# Substitutions in a minibinder against NACHT, LRR and PYD domains-containing protein 14-like

The target was NACHT, LRR and PYD domains-containing protein 14-like from Elasmobranchii, possibly a single domain of it.

Target sequence: MMGSIQTLSLIGIRLTLIDCGVLSRAIDLCDTIKHLNLWGCHIQCEGLQQLGPGLHKYQELRLENNALADSGVKLLAVALRHPDCKIQKLGLRDIGLTDSCTNYLISALGTNKSLTSLDLGENSLTDRSVPALSYLTRMLPSLTWIGLWENEFSRGGENQLKSLQGTRPGLSVSL

Starting binder sequence: MPRAIILSSEPFDEDAARRVADLGYAAVLEEASDGSVTLYIYPADDYDSADVIELVAEILRAQ

Co-folded model of the target and the binder:
Amino acid sequence: MMGSIQTLSLIGIRLTLIDCGVLSRAIDLCDTIKHLNLWGCHIQCEGLQQLGPGLHKYQELRLENNALADSGVKLLAVALRHPDCKIQKLGLRDIGLTDSCTNYLISALGTNKSLTSLDLGENSLTDRSVPALSYLTRMLPSLTWIGLWENEFSRGGENQLKSLQGTRPGLSVSL
Amino acid sequence: MPRAIILSSEPFDEDAARRVADLGYAAVLEEASDGSVTLYIYPADDYDSADVIELVAEILRAQ
Repeated sequence: MMGSIQTLSLIGIRLTLIDCGVLSRAIDLCDTIKHLNLWGCHIQCEGLQQLGPGLHKYQELRLENNALADSGVKLLAVALRHPDCKIQKLGLRDIGLTDSCTNYLISALGTNKSLTSLDLGENSLTDRSVPALSYLTRMLPSLTWIGLWENEFSRGGENQLKSLQGTRPGLSVSL
Repeated sequence: MPRAIILSSEPFDEDAARRVADLGYAAVLEEASDGSVTLYIYPADDYDSADVIELVAEILRAQ
């Protein structure tokens, strides 16, 4: 007898807006999925909205290589602020983020106690994000890993971000 | 389901690869040592995403 399905991987499946809605409903009805991998699914912000009511229920959400942009992070911040948010691992590599996304992430700081791993690699963050990222990593109590490689930081910006590892035990900053 | 092959616990070989190519996608269920299950969907070049999502919904309902 097979156990429950807790992980759903649709890597590389091109999903329409309607597909996202049907998928969201199917997941909600079975209520067993804790890990959702949508790497490279051509999902835009509207598709993410269809998944939105249940996003806070996942423990791991992989959204890499989807053109979500900063607007996508705005929607994810809503999920991160949810009082019952379970999200521990959030993957956002190569989704078209600029420095503007950091304001949305900061908005989650007051309530979120679940996030442990945040991958922001392969985006367009610059030294302008360093103060916000420094604040975020200090003030998210459960965060133990943040990925920042392949952004647009100067060497000085990278050195500042790397130094954060010395200020909080158990934090890893990957550049 | 007439448009997909569910490949559970089978080694992926040339026969499985050909079946995936003929059908456009495969659904694979892998059970971890703790009993939890992962559902993977492996696409080929020519598939209908609505069919894939309908299959996923059906599998999730049946568990």

All structures and binding outcomes described here were predicted computationally rather than measured.

## I53A/L60M

I53A/L60M ranked lower than the starting design. In the binder's second helix, A53 retained target D19 and V22 but lost L15 and L23, while M60 lost target I27. Reduced hydrophobic packing probably contributed, although neither substitution was isolated.

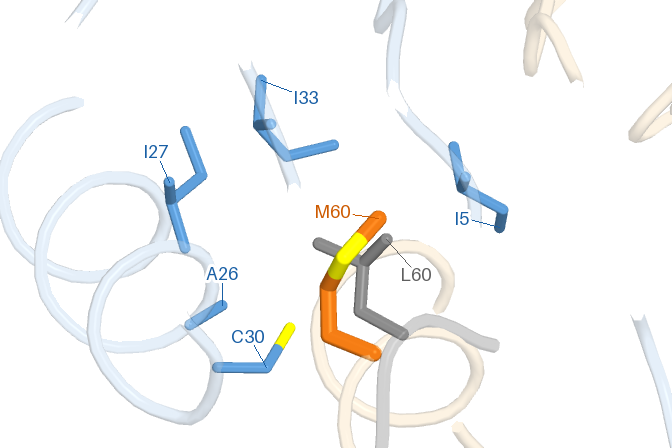
L60M, with the old side chain gray, the new one orange, and target I5, A26, I27, C30 and I33 blue. Each close-up shows one of several predicted models, with close polar atoms joined by dashes; the text goes by what most predictions agree on, which may be fewer bonds.

## G35P/V37A/V52T

G35P/V37A/V52T came out far behind the starting design in the prediction. V37, in the binder's third strand, had packed against target M2 through I5 and formed backbone hydrogen bonds with target S4, Q6 and T7. The binder shifted, and none of the new residues held a steady contact. Proline and alanine both suit strands poorly and may have undermined this pairing.

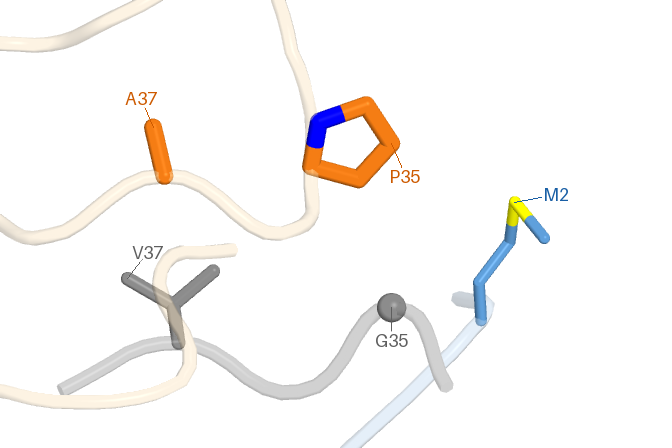
V37A and G35P near target M2, with the old binder overlaid on the new pose.

## S36A/I41E/S49G

S36A/I41E/S49G was predicted to be very harmful. The binder moved, losing the packing of S36 against target Q6 and the hydrogen bond from S49 to target D19. Binder I41 had paired with target S9 and packed against L10 and I13, a nonpolar patch presumably ill suited to glutamate; E41 kept none of these contacts.

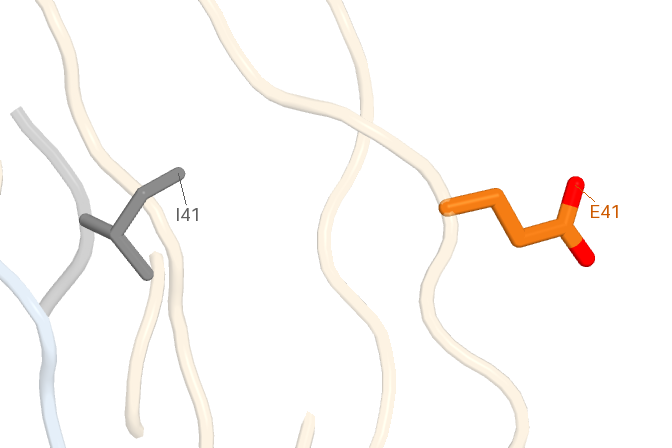
I41E, with the old binder overlaid on the new pose and no target residue close enough to draw.

## L39M/I59A

L39M/I59A was computed to be unfavorable, so the starting design remained the running best. M39 preserved its third-strand contacts and also reached target I5, but binder L29 lost that residue. Position 59 only grazed it before and after, leaving no clear explanation.

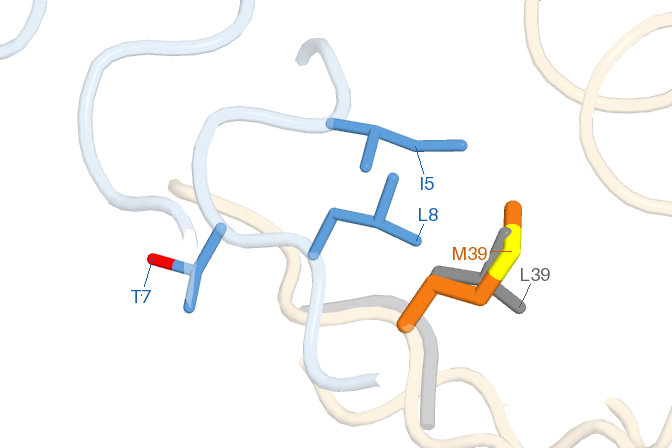
L39M with target I5, T7 and L8.

## R3K/A4V/S8G

R3K/A4V/S8G ranked higher and became the running best. All three positions lay in the binder's first strand and had no steady target contact before or after, so contacts did not explain the gain.

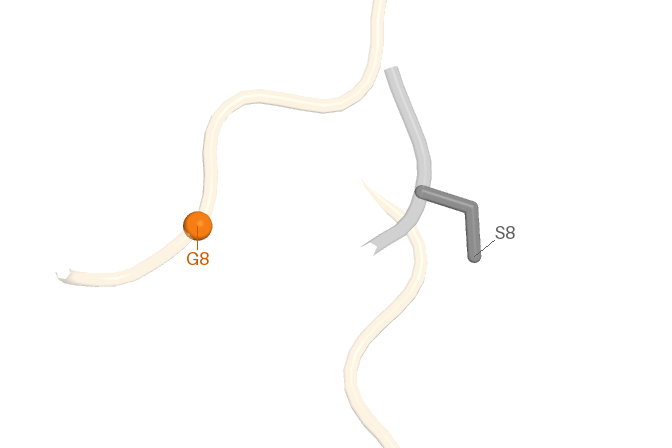
S8G, with the old binder superposed on the new pose and no target residue within drawing range.

## L7K/S9T

L7K/S9T came out ahead in the prediction and was carried forward with R3K/A4V/S8G. Neither position had engaged the target before. Now K7 formed backbone hydrogen bonds with target Q6 and T7 and packed against T7, while T9, in the following loop, paired with the backbone of target S4.

The binder had repositioned so that its first strand took the place of its third along the target's strand. Binder K3 paired with target I11, and binder V4 packed against target L10. Because backbone bonds require no particular side chain, the substitutions probably helped by favoring this arrangement, although their separate roles were unresolved.

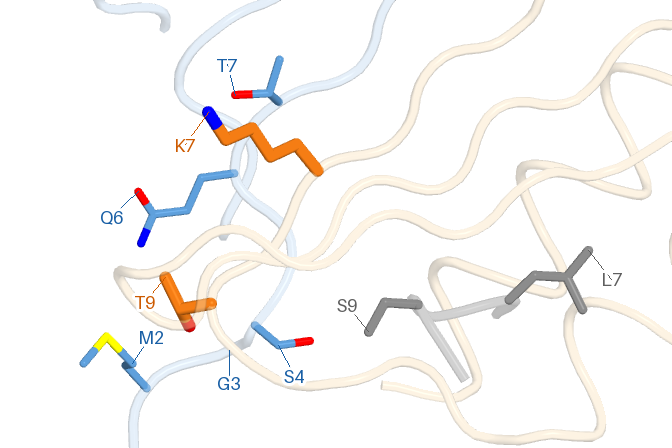
L7K and S9T with target M2, G3, S4, Q6 and T7, the old binder overlaid on the new pose.

## I5V/V20S/A44G

I5V/V20S/A44G ranked lower than the new running best. Binder position 5 lost its pairing with target S9, and the pose moved back toward third-strand contacts. Binder positions 20 and 44 had no steady target contact in either design, but a polar residue in the first helix or a more flexible loop could have acted through the fold.

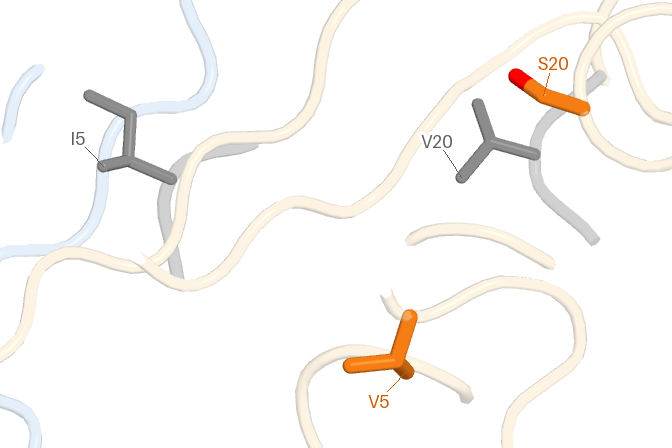
I5V and V20S, with the old binder overlaid on the new pose and no target residue near enough to show.

## G8I/F12H/S49Q

The G8I/F12H/S49Q design was expected to be a much weaker binder. Binder I8 gained packing against target I5, but H12 lost the contact that F12 had made there. Q49 lay against target R14, giving up serine's hydrogen bond to target D19. Binder P43 and I53 also lost target I13 and L23, respectively, suggesting that scattered losses outweighed the gains.

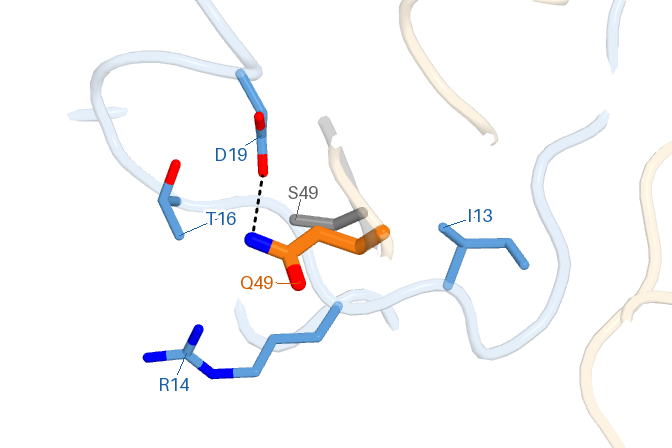
S49Q with target I13, R14, T16 and D19.

## K3R/K7L/V56T

K3R/K7L/V56T was computed to be strongly unfavorable. With two starting residues restored, binder positions 3 and 7 no longer paired with target I11, Q6 and T7, and the third strand regained contact. T56 still packed against target L8, although it brought a hydroxyl into nonpolar surroundings. Either effect could have contributed.

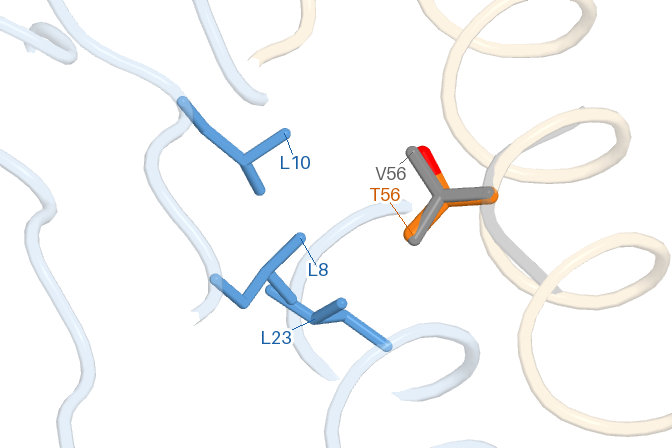
V56T with target L8, L10 and L23.

## I6S/G8I

I6S/G8I ranked far lower than the running best. Binder I6 had packed against target I5 and L8, while G8 had only brushed target S4 and I5. Neither replacement held a contact, and the pose shifted toward the third strand. Serine plausibly removed a hydrophobic anchor, though added bulk at position 8 may also have mattered.

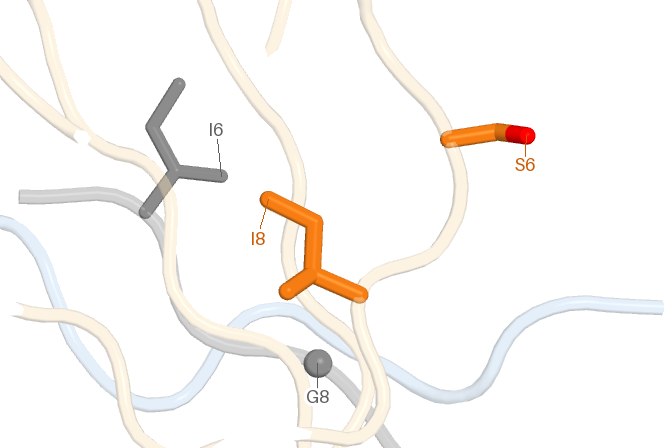
I6S and G8I, with the old binder superposed on the new pose and no target residue close enough to draw.

## M1L/K7R/I59V

M1L/K7R/I59V was predicted to be harmless but offered no clear gain and was not kept. R7 retained the backbone bonds to target Q6 and T7 without lysine's packing against T7, suggesting that the pairing mattered more. Binder positions 1 and 59 stayed at the fringe of the interface.

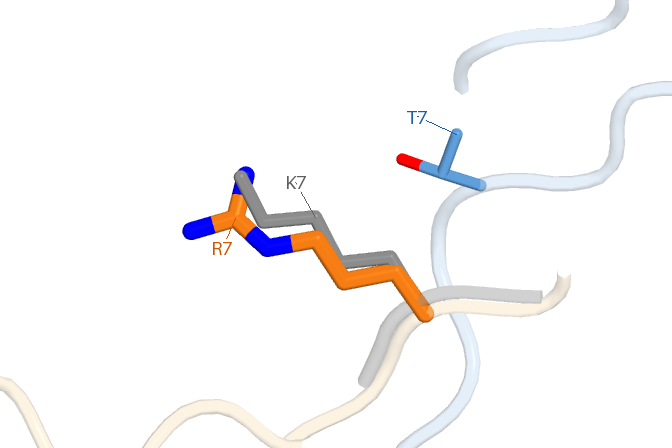
K7R beside target T7.

## V4T/I5L/L60F

In the prediction, V4T/I5L/L60F fell far behind. T4 lost valine's packing against target L10 and I13, and L5 lost the pairing with target S9. F60 gained target L8 and I33 but lost A26 as the binder shifted. Polarity at position 4, loss of β-branching at 5 or bulk at 60 could each have displaced the first strand.

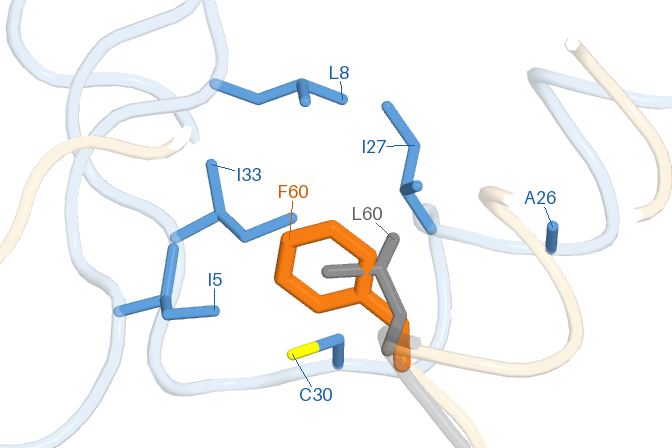
L60F with target I5, L8, A26, I27, C30 and I33.

## I5V/E10K

I5V/E10K ranked about level with the running best, which was retained. Valine, β-branched like isoleucine, preserved both pairing and packing with target S9. In the loop, E10 had only skimmed target M2, whereas K10 hydrogen-bonded through its backbone to target S4, without evident benefit.

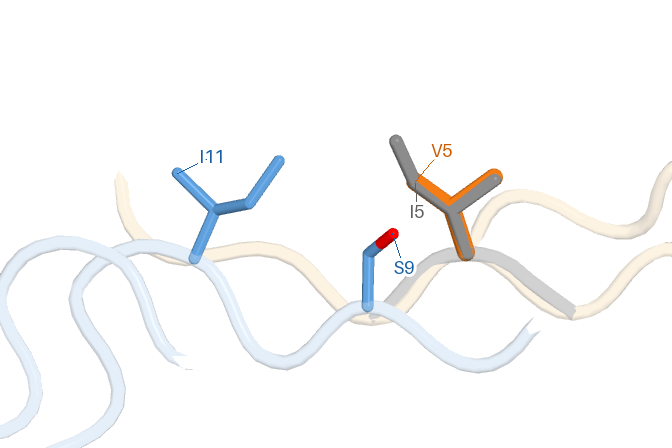
I5V with target S9 and I11.

## I5V/A32D

I5V/A32D was computed to be roughly neutral and was not adopted. V5 again held target S9, and position 32, in the binder's second strand, stayed off the interface. The earlier decline with I5V/V20S/A44G therefore probably involved V20S or A44G.

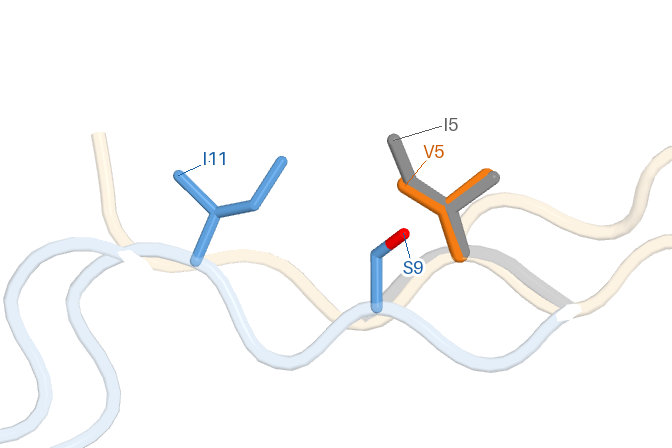
I5V beside target S9 and I11.

## I5V/F12V

I5V/F12V came out about even in the prediction, leaving the running best unchanged. V5 kept its contacts, while V12 lost phenylalanine's packing against target I5. That contact thus appeared dispensable, and its loss alone was unlikely to explain the G8I/F12H/S49Q result.

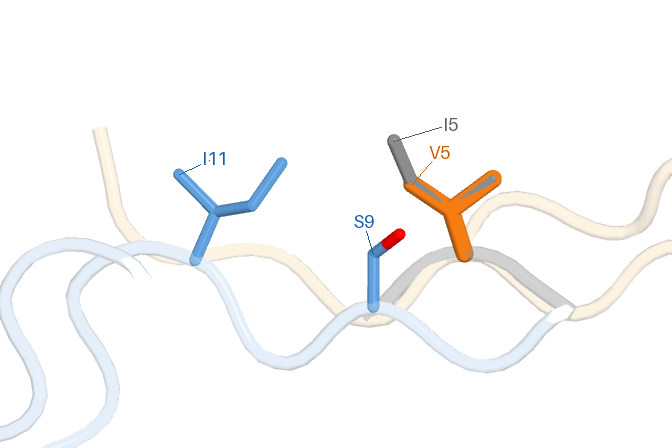
I5V alongside target S9 and I11.

## P2F/I5P/A50Y

P2F/I5P/A50Y was expected to give a far weaker binder. F2 lost proline's marginal contacts with target I11 through I13, and P5 no longer paired with target S9. Proline lacks a backbone amide hydrogen and probably interrupted the strand pairing, although it was not tested alone. In the shifted pose, Y50 packed against target I18, whereas alanine had only grazed target D19.

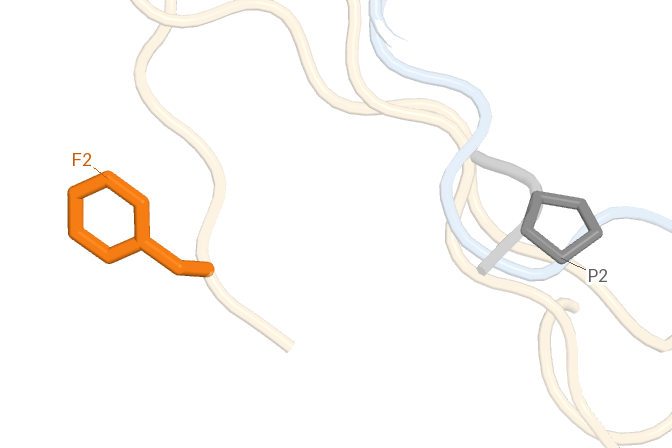
P2F, with the old binder overlaid on the new pose and no target residue within drawing range.

## The final design: R3K/A4V/L7K/S8G/S9T

The best design overall combined R3K/A4V/S8G with L7K/S9T. It ranked far higher than the start, and its interface was predicted with confidence.

Final binder sequence: MPKVIIKGTEPFDEDAARRVADLGYAAVLEEASDGSVTLYIYPADDYDSADVIELVAEILRAQ

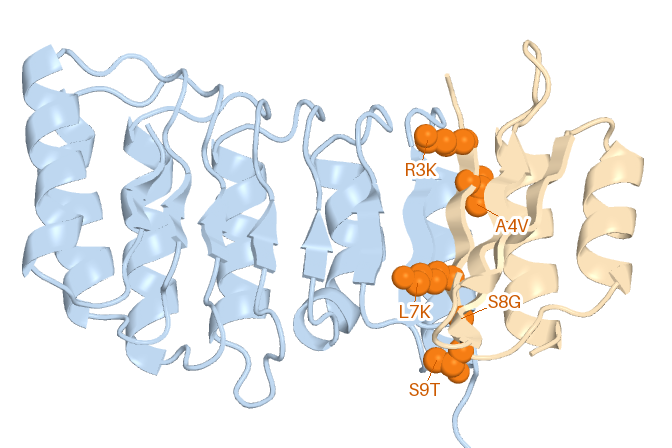
The final complex, with the target pale blue, the binder pale orange and side chains differing from the start as orange spheres.

The predictions favored a binder whose first strand and adjoining loop paired with the backbone of target S4 through I11, using binder positions 3, 5, 7 and 9. Hydrophobic V4 and I6 covered target L10 and I13, and target I5 and L8, respectively. Binder position 5 accepted isoleucine or valine, and position 7 lysine or arginine. In the second helix, the favored residues were aliphatic I53, V56 and L60, against the target's helical face and L8, and a small polar S49, hydrogen-bonded to target D19.

The predictions disfavored designs with proline in the pairing strand, polar residues at binder positions 4, 6 or 56, isoleucine at 8, alanine at 53, or replacements of S49 or L60. Each was tested only alongside other substitutions, so these cautions remained inferences.